The binder covered a mixed surface on an SRPBCC family protein from Halosimplex, where a helix, several loops and parts of neighbouring strands presented aromatic and aliphatic side chains among arginines. The starting design was a 69-residue minibinder with a proline-rich N-terminal loop and three helices. All structures and binding effects described here were computed, not measured.

Target: MRAAISRVVHASPETVAERLTPRAVVEAEGRFAVKDVSVEGDRTVVTAWPSGHPFATRFAFEDRPDGFAYWRLSEARPFVTAETTVTLVPEGDGERTRVEVASEVETAVPLPLVERAAARRRRRDIERLVARLDEIVH

Starting binder: PPPPDLEFVDFLRHIYRRLRRRRRAGRASAEELADYRVVRRTYQRFLAELRNSDNPEYRALFLRYKDED

In silico complex, binder last:
Amino acid sequence: MRAAISRVVHASPETVAERLTPRAVVEAEGRFAVKDVSVEGDRTVVTAWPSGHPFATRFAFEDRPDGFAYWRLSEARPFVTAETTVTLVPEGDGERTRVEVASEVETAVPLPLVERAAARRRRRDIERLVARLDEIVH
Amino acid sequence: PPPPDLEFVDFLRHIYRRLRRRRRAGRASAEELADYRVVRRTYQRFLAELRNSDNPEYRALFLRYKDED
């Protein structure tokens, strides 16, 4: 299942790329408190704690030609996987950027009710990220 | 075998508790009752994995979920 949202911000793609850091992304999604950010070769790893739980979650971020992608790192059995891509599209002679966020969601429980709930949760996460873009870039 | 994804167990627990509440209130449709049985069985299977884990944090989580459920 796929969730996708885009928004135009009044900042150049270069400014958006500088300000929309891995920490800012995870914080803006709003379900995790960031504890650590480390660079491991060509990927950045964000360690964060889900609210109300005694365990950490890790996210890997990798650059793309026109943005970046990120996903959860897990050594546990994967039951929900989500790869998210952020694409920065220049507009208005480079004065504005269309930020396109797309996420693929997969669950190990093939019930329509569970799949819809997982997709709805992921869409809400992306909506929170997109809603905070002006704050992040300005 | 590797342990279950704890974020997914928590996610499934919320679905289970919502359906259980609707069932107890007499507001569950026939489709929701069928979904409830599958979700309950799956969630109970994950709870058993938490209970039987070699990791004491997973066993502590089982006790918390059992107490709260």

In trial 1, D35Q in the binder's second helix gave a better predicted binder and became the running best. The aspartate had rested against target L113. Glutamine also reached P112 and hydrogen-bonded to the L113 backbone, probably thanks to its extra methylene, while binder E32 gained contact with L113.

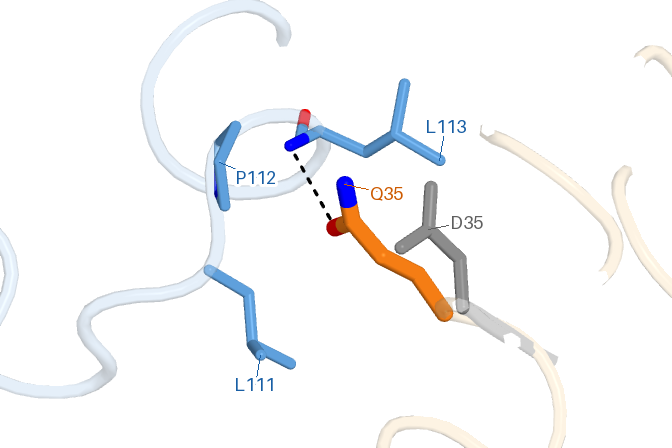
D35Q beside target L111, P112 and L113, with the old side chain in gray, the new one in orange and target residues in blue. Each close-up shows one of several predicted models, with close polar atoms joined by dashes; the text follows the consensus of the predictions, so the two can differ.

Trial 2, D10E in the first helix, left the modelled interface about as good as before and was not kept. Both acids lay against target H53 and hydrogen-bonded to it, so extra length apparently added nothing here.

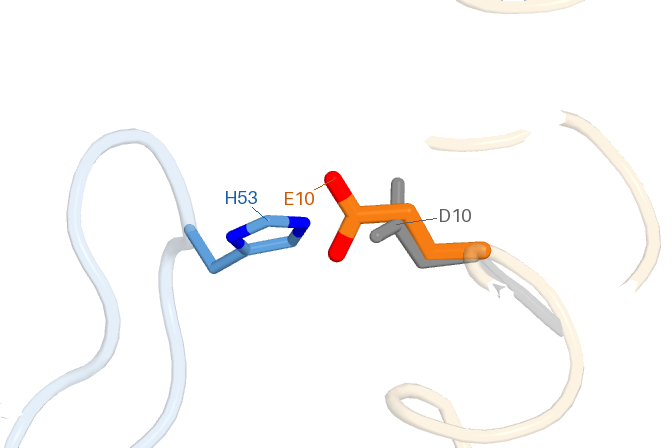
D10E with target H53.

Trial 3 combined D5G and E31I, which were predicted to be severely damaging. In the N-terminal loop, D5 had formed a salt bridge with target R72 and touched F79, whereas glycine only grazed A76 and R77. In the second helix, E31 had contacted target L113 and paired with R116, but isoleucine made no lasting contact. Either lost salt bridge could have contributed, and both mutations were dropped.

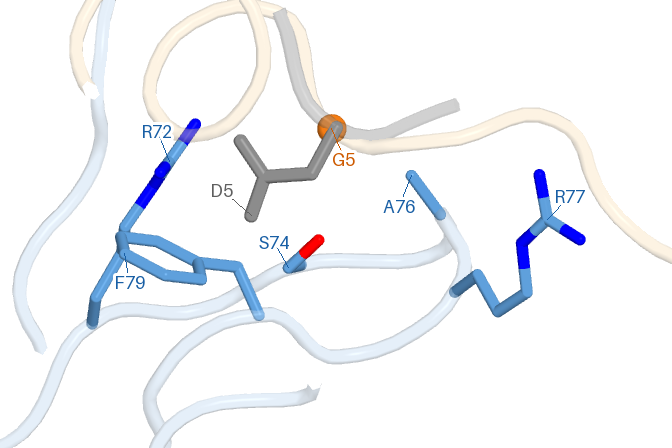
D5G with target R72, S74, A76, R77 and F79.

With V38M and V39I in trial 4, the modelled interface improved, and both second-helix mutations entered the running best. Methionine kept the contact that V38 had made with target L111. V39 had only brushed target L111 and V114, while isoleucine settled against L113 and V114. Larger nonpolar side chains plausibly filled this hydrophobic patch better, though neither was tried alone.

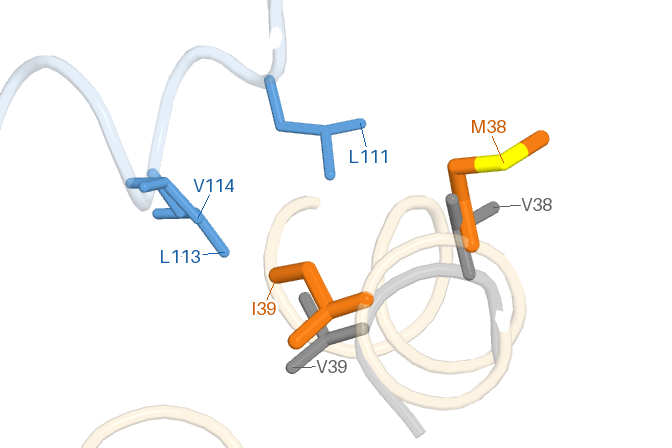
V38M and V39I with target L111, L113 and V114.

Trial 5 introduced F8P and R18Y into the first helix and produced a far poorer predicted binder, which was discarded. F8 had packed against target F79, V80, V109 and V114, of which proline retained only F79. Position 18 had no steady target contact with either side chain. The lost packing, perhaps compounded by proline distorting the helix, seemed the likelier cause, despite new contacts from binder L12 and I39.

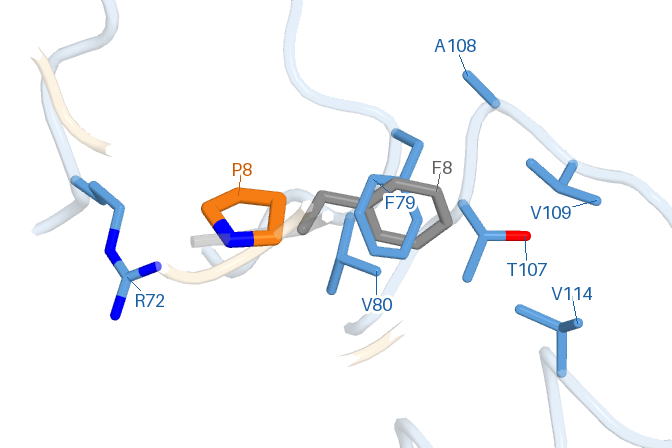
F8P with target R72, F79, V80, T107, A108, V109 and V114.

Q35E, in trial 6, was predicted to be tolerated but brought no gain, so glutamine stayed. Glutamate preserved the contacts with target P112 and L113, including the backbone hydrogen bond. Since it shares aspartate's charge and glutamine's length, reach appeared to matter more here than charge.

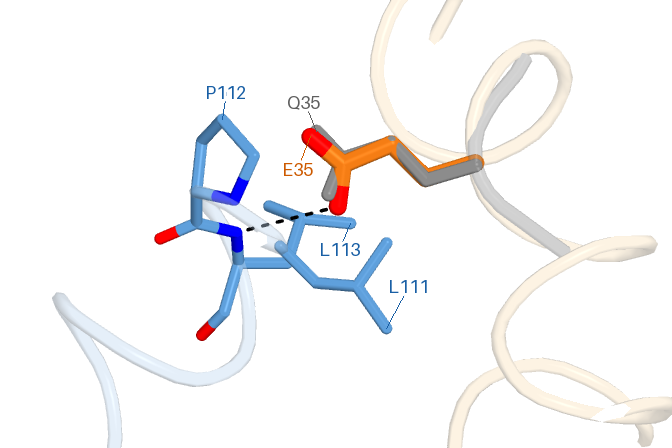
Q35E with target L111, P112 and L113.

In trial 7, L63R was expected neither to help nor to hurt, and was set aside. This third-helix position made no sustained contact with the target as leucine or arginine.

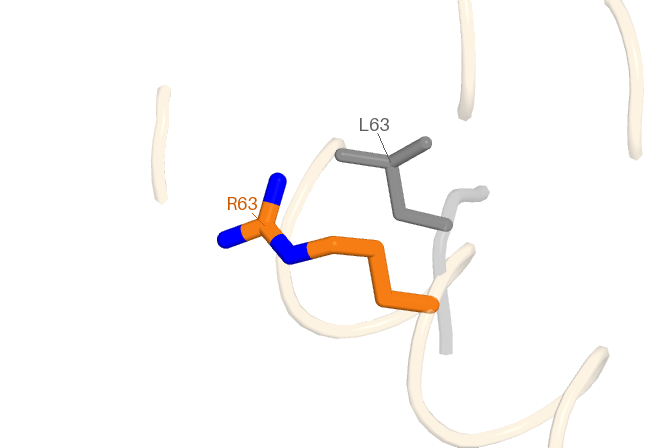
L63R, with no target residue near enough to be drawn.

Trial 8 paired P2A with L6I, and predicted binding was essentially unchanged. P2 had lain against target A76 and R77; alanine still touched A76 and hydrogen-bonded to R77 through its backbone. In the first helix, isoleucine kept the contact of L6 with target F55 and added H53, but binder D10 lost its hydrogen bond to H53. These small changes may have cancelled, and neither mutation was retained.

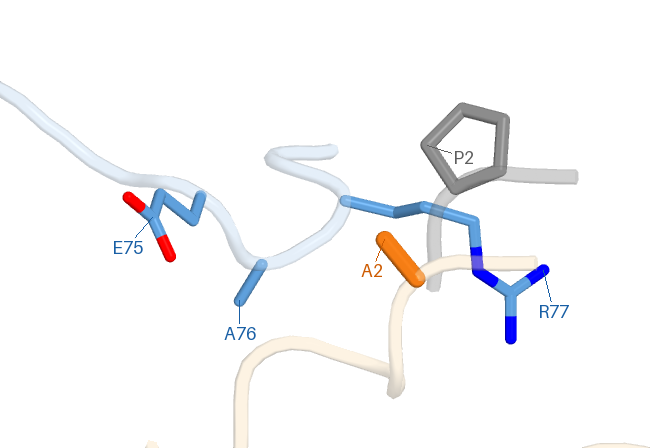
P2A with target E75, A76 and R77.

F11L was predicted to be tolerated in trial 9, without displacing the running best. Like phenylalanine, leucine sat against A117, A118 and R121 on the target helix, and binder D10 gained a salt bridge with R121. An aromatic ring therefore seemed dispensable at this first-helix position.

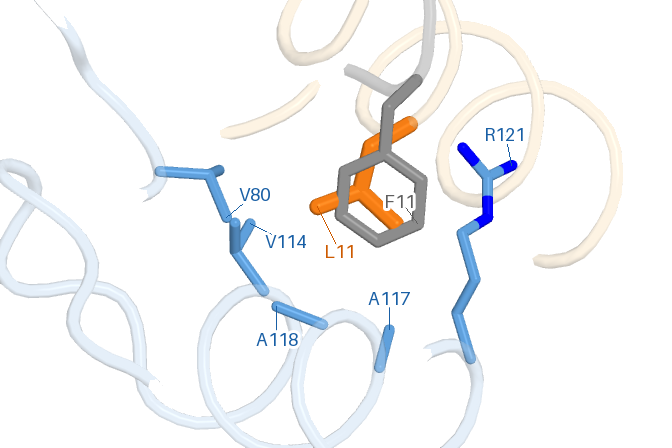
F11L with target V80, V114, A117, A118 and R121.

Trial 10, Q35M with F46T, was predicted to destabilize the complex greatly and was rejected. No reliable binding pose emerged, so the new contacts were unknown. Methionine lacks the polar group with which Q35 could bond to the target L113 backbone. Threonine, small and β-branched, may have suited the second helix poorly, even though F46 had only skimmed target V109.

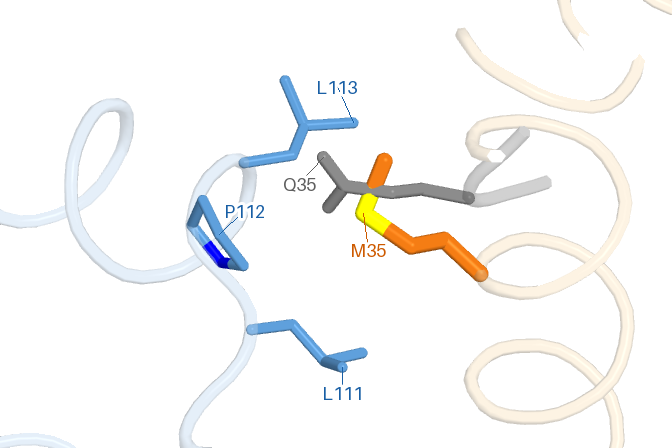
Q35M with target L111, P112 and L113.

The modelled interface deteriorated sharply in trial 11 with E7F and L19R, both in the first helix, and neither was kept. E7 had formed salt bridges with target R31, R72 and R121; phenylalanine touched F32 and R72 but could not pair with their surrounding charges. R19 kept leucine's contact with target L113 while placing a positive charge near R120. Binder E31 and E32 also lost their contacts with the target helix. Both mutations plausibly worsened the electrostatic match.

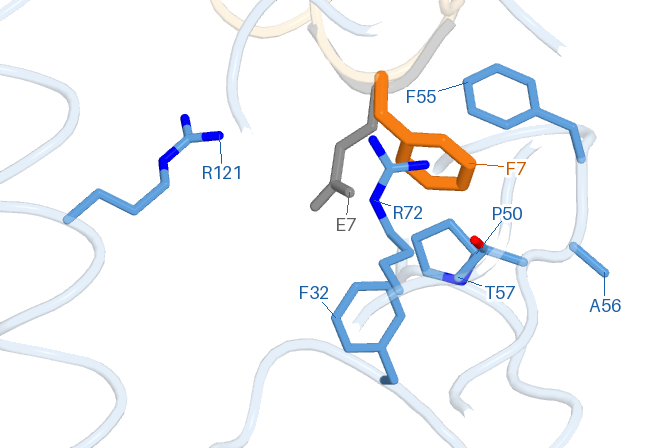
E7F with target F32, P50, F55, A56, T57, R72 and R121.

Trial 12 brought F46L and L61F, a pair predicted to be advantageous and carried into the running best. Leucine packed against target F79, where F46 had made only a glancing contact with V109. Position 61, in the third helix, had no steady target contact before or after. Binder I39 also gained target L111, and binder Y58 gained A76. A better fit at 46 was a reasonable explanation, but an indirect effect of F61 could not be excluded.

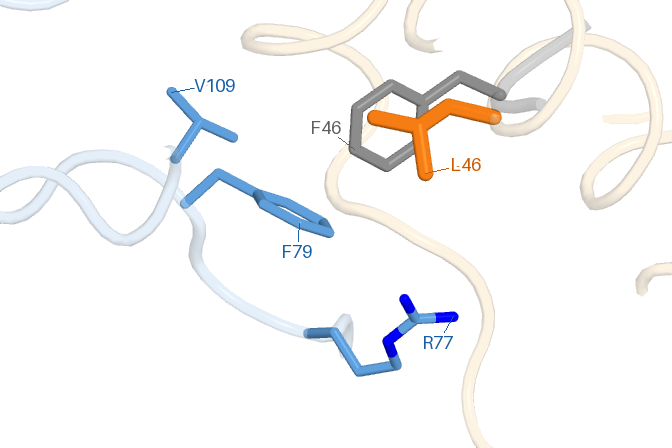
F46L with target R77, F79 and V109.

In trial 13, P2Y and L46W made a poorer predicted binder and were dropped. Tyrosine kept proline's contact with target A76 but lost R77, while tryptophan touched target V109 as well as F79. Binder D5 lost its backbone hydrogen bond to target R77, and binder Y58 left A76. Either bulky ring may have shifted the binder against this target loop.

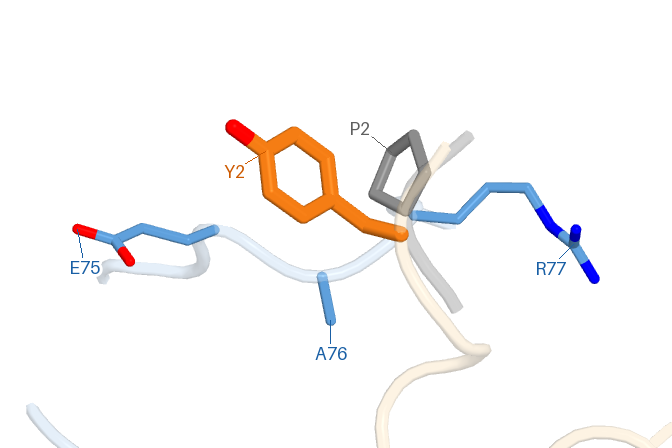
P2Y with target E75, A76 and R77.

D5W and Q35M, in trial 14, were expected to hurt badly, and the running best stood. The binder could not be placed with confidence. D5 had provided a salt bridge to target R72 and a backbone hydrogen bond to R77, while Q35 had bonded to the L113 backbone. Both replacements removed polar anchors. Q35M had now appeared in both designs without a reliable pose, which made it suspect, though it was never tested alone.

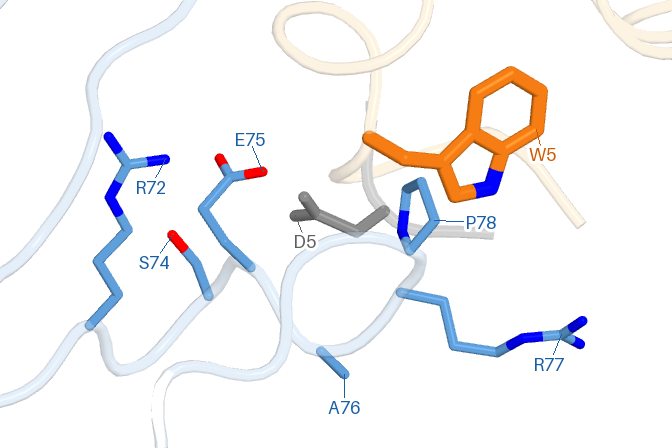
D5W with target R72, S74, E75, A76, R77 and P78.

Trial 15 reversed charges with E7K and E32K, which were predicted to be very damaging and were not adopted. K7 still touched target F32, but the salt bridge with R72 gave way to neighbouring positive charges. Binder position 32 contacted target L113 either way. Contacts shifted elsewhere too, with binder F8 losing target V114 and binder E31 losing L113. As in trial 11, losing the acid at 7 was a likely contributor.

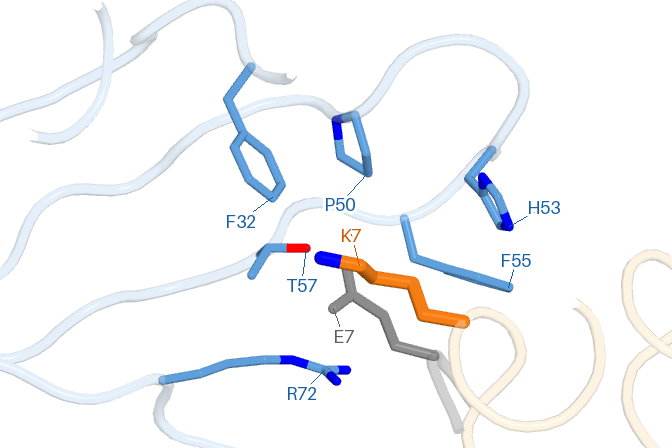
E7K with target F32, P50, H53, F55, T57 and R72.

With F8M and E57D in trial 16, the modelled interface deteriorated, so the running best was unchanged. Methionine held target F79 and V80 but lacked phenylalanine's contacts with V109 and V114. Third-helix position 57 touched target F55 as either acid. Although binder F11 and L12 picked up nearby contacts, the result again suggested that a broad ring suited position 8.

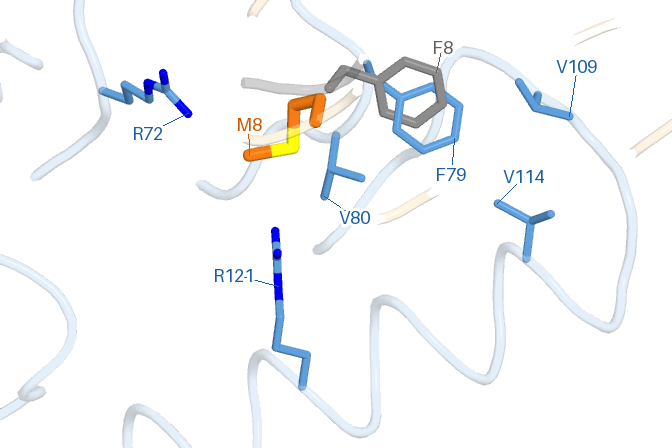
F8M with target R72, F79, V80, V109, V114 and R121.

The best design overall came from trial 12 and carried D35Q, V38M, V39I, F46L and L61F. It was a far better predicted binder than the start, with a confidently modelled interface.

Final binder: PPPPDLEFVDFLRHIYRRLRRRRRAGRASAEELAQYRMIRRTYQRLLAELRNSDNPEYRAFFLRYKDED

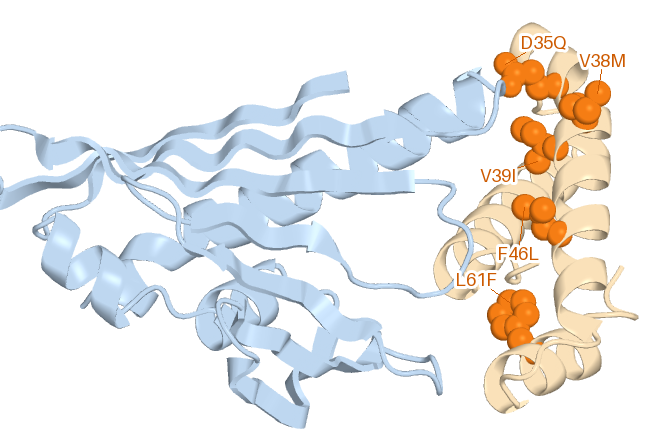
The final complex, with the target in pale blue, the binder in pale orange and side chains that differ from the start as orange spheres.

Overall, the predictions favored a hydrophobic centre with acidic edges. Binder F8 spanned target F79, V80, V109 and V114, while phenylalanine or leucine served at 11 against the target helix. In the binder's second helix, they favored methionine and isoleucine at 38 and 39 against target L111, L113 and V114, leucine at 46 against F79, and glutamine or glutamate at 35 to reach the L113 backbone. They also favored keeping binder D5 and E7 beside target R72, and E31 beside R116. The changes to avoid, all inferred from paired mutations, were removing those acids, adding positive charge near the target's arginines, replacing the ring at 8, putting methionine at 35, and using tyrosine at 2 or threonine or tryptophan at 46.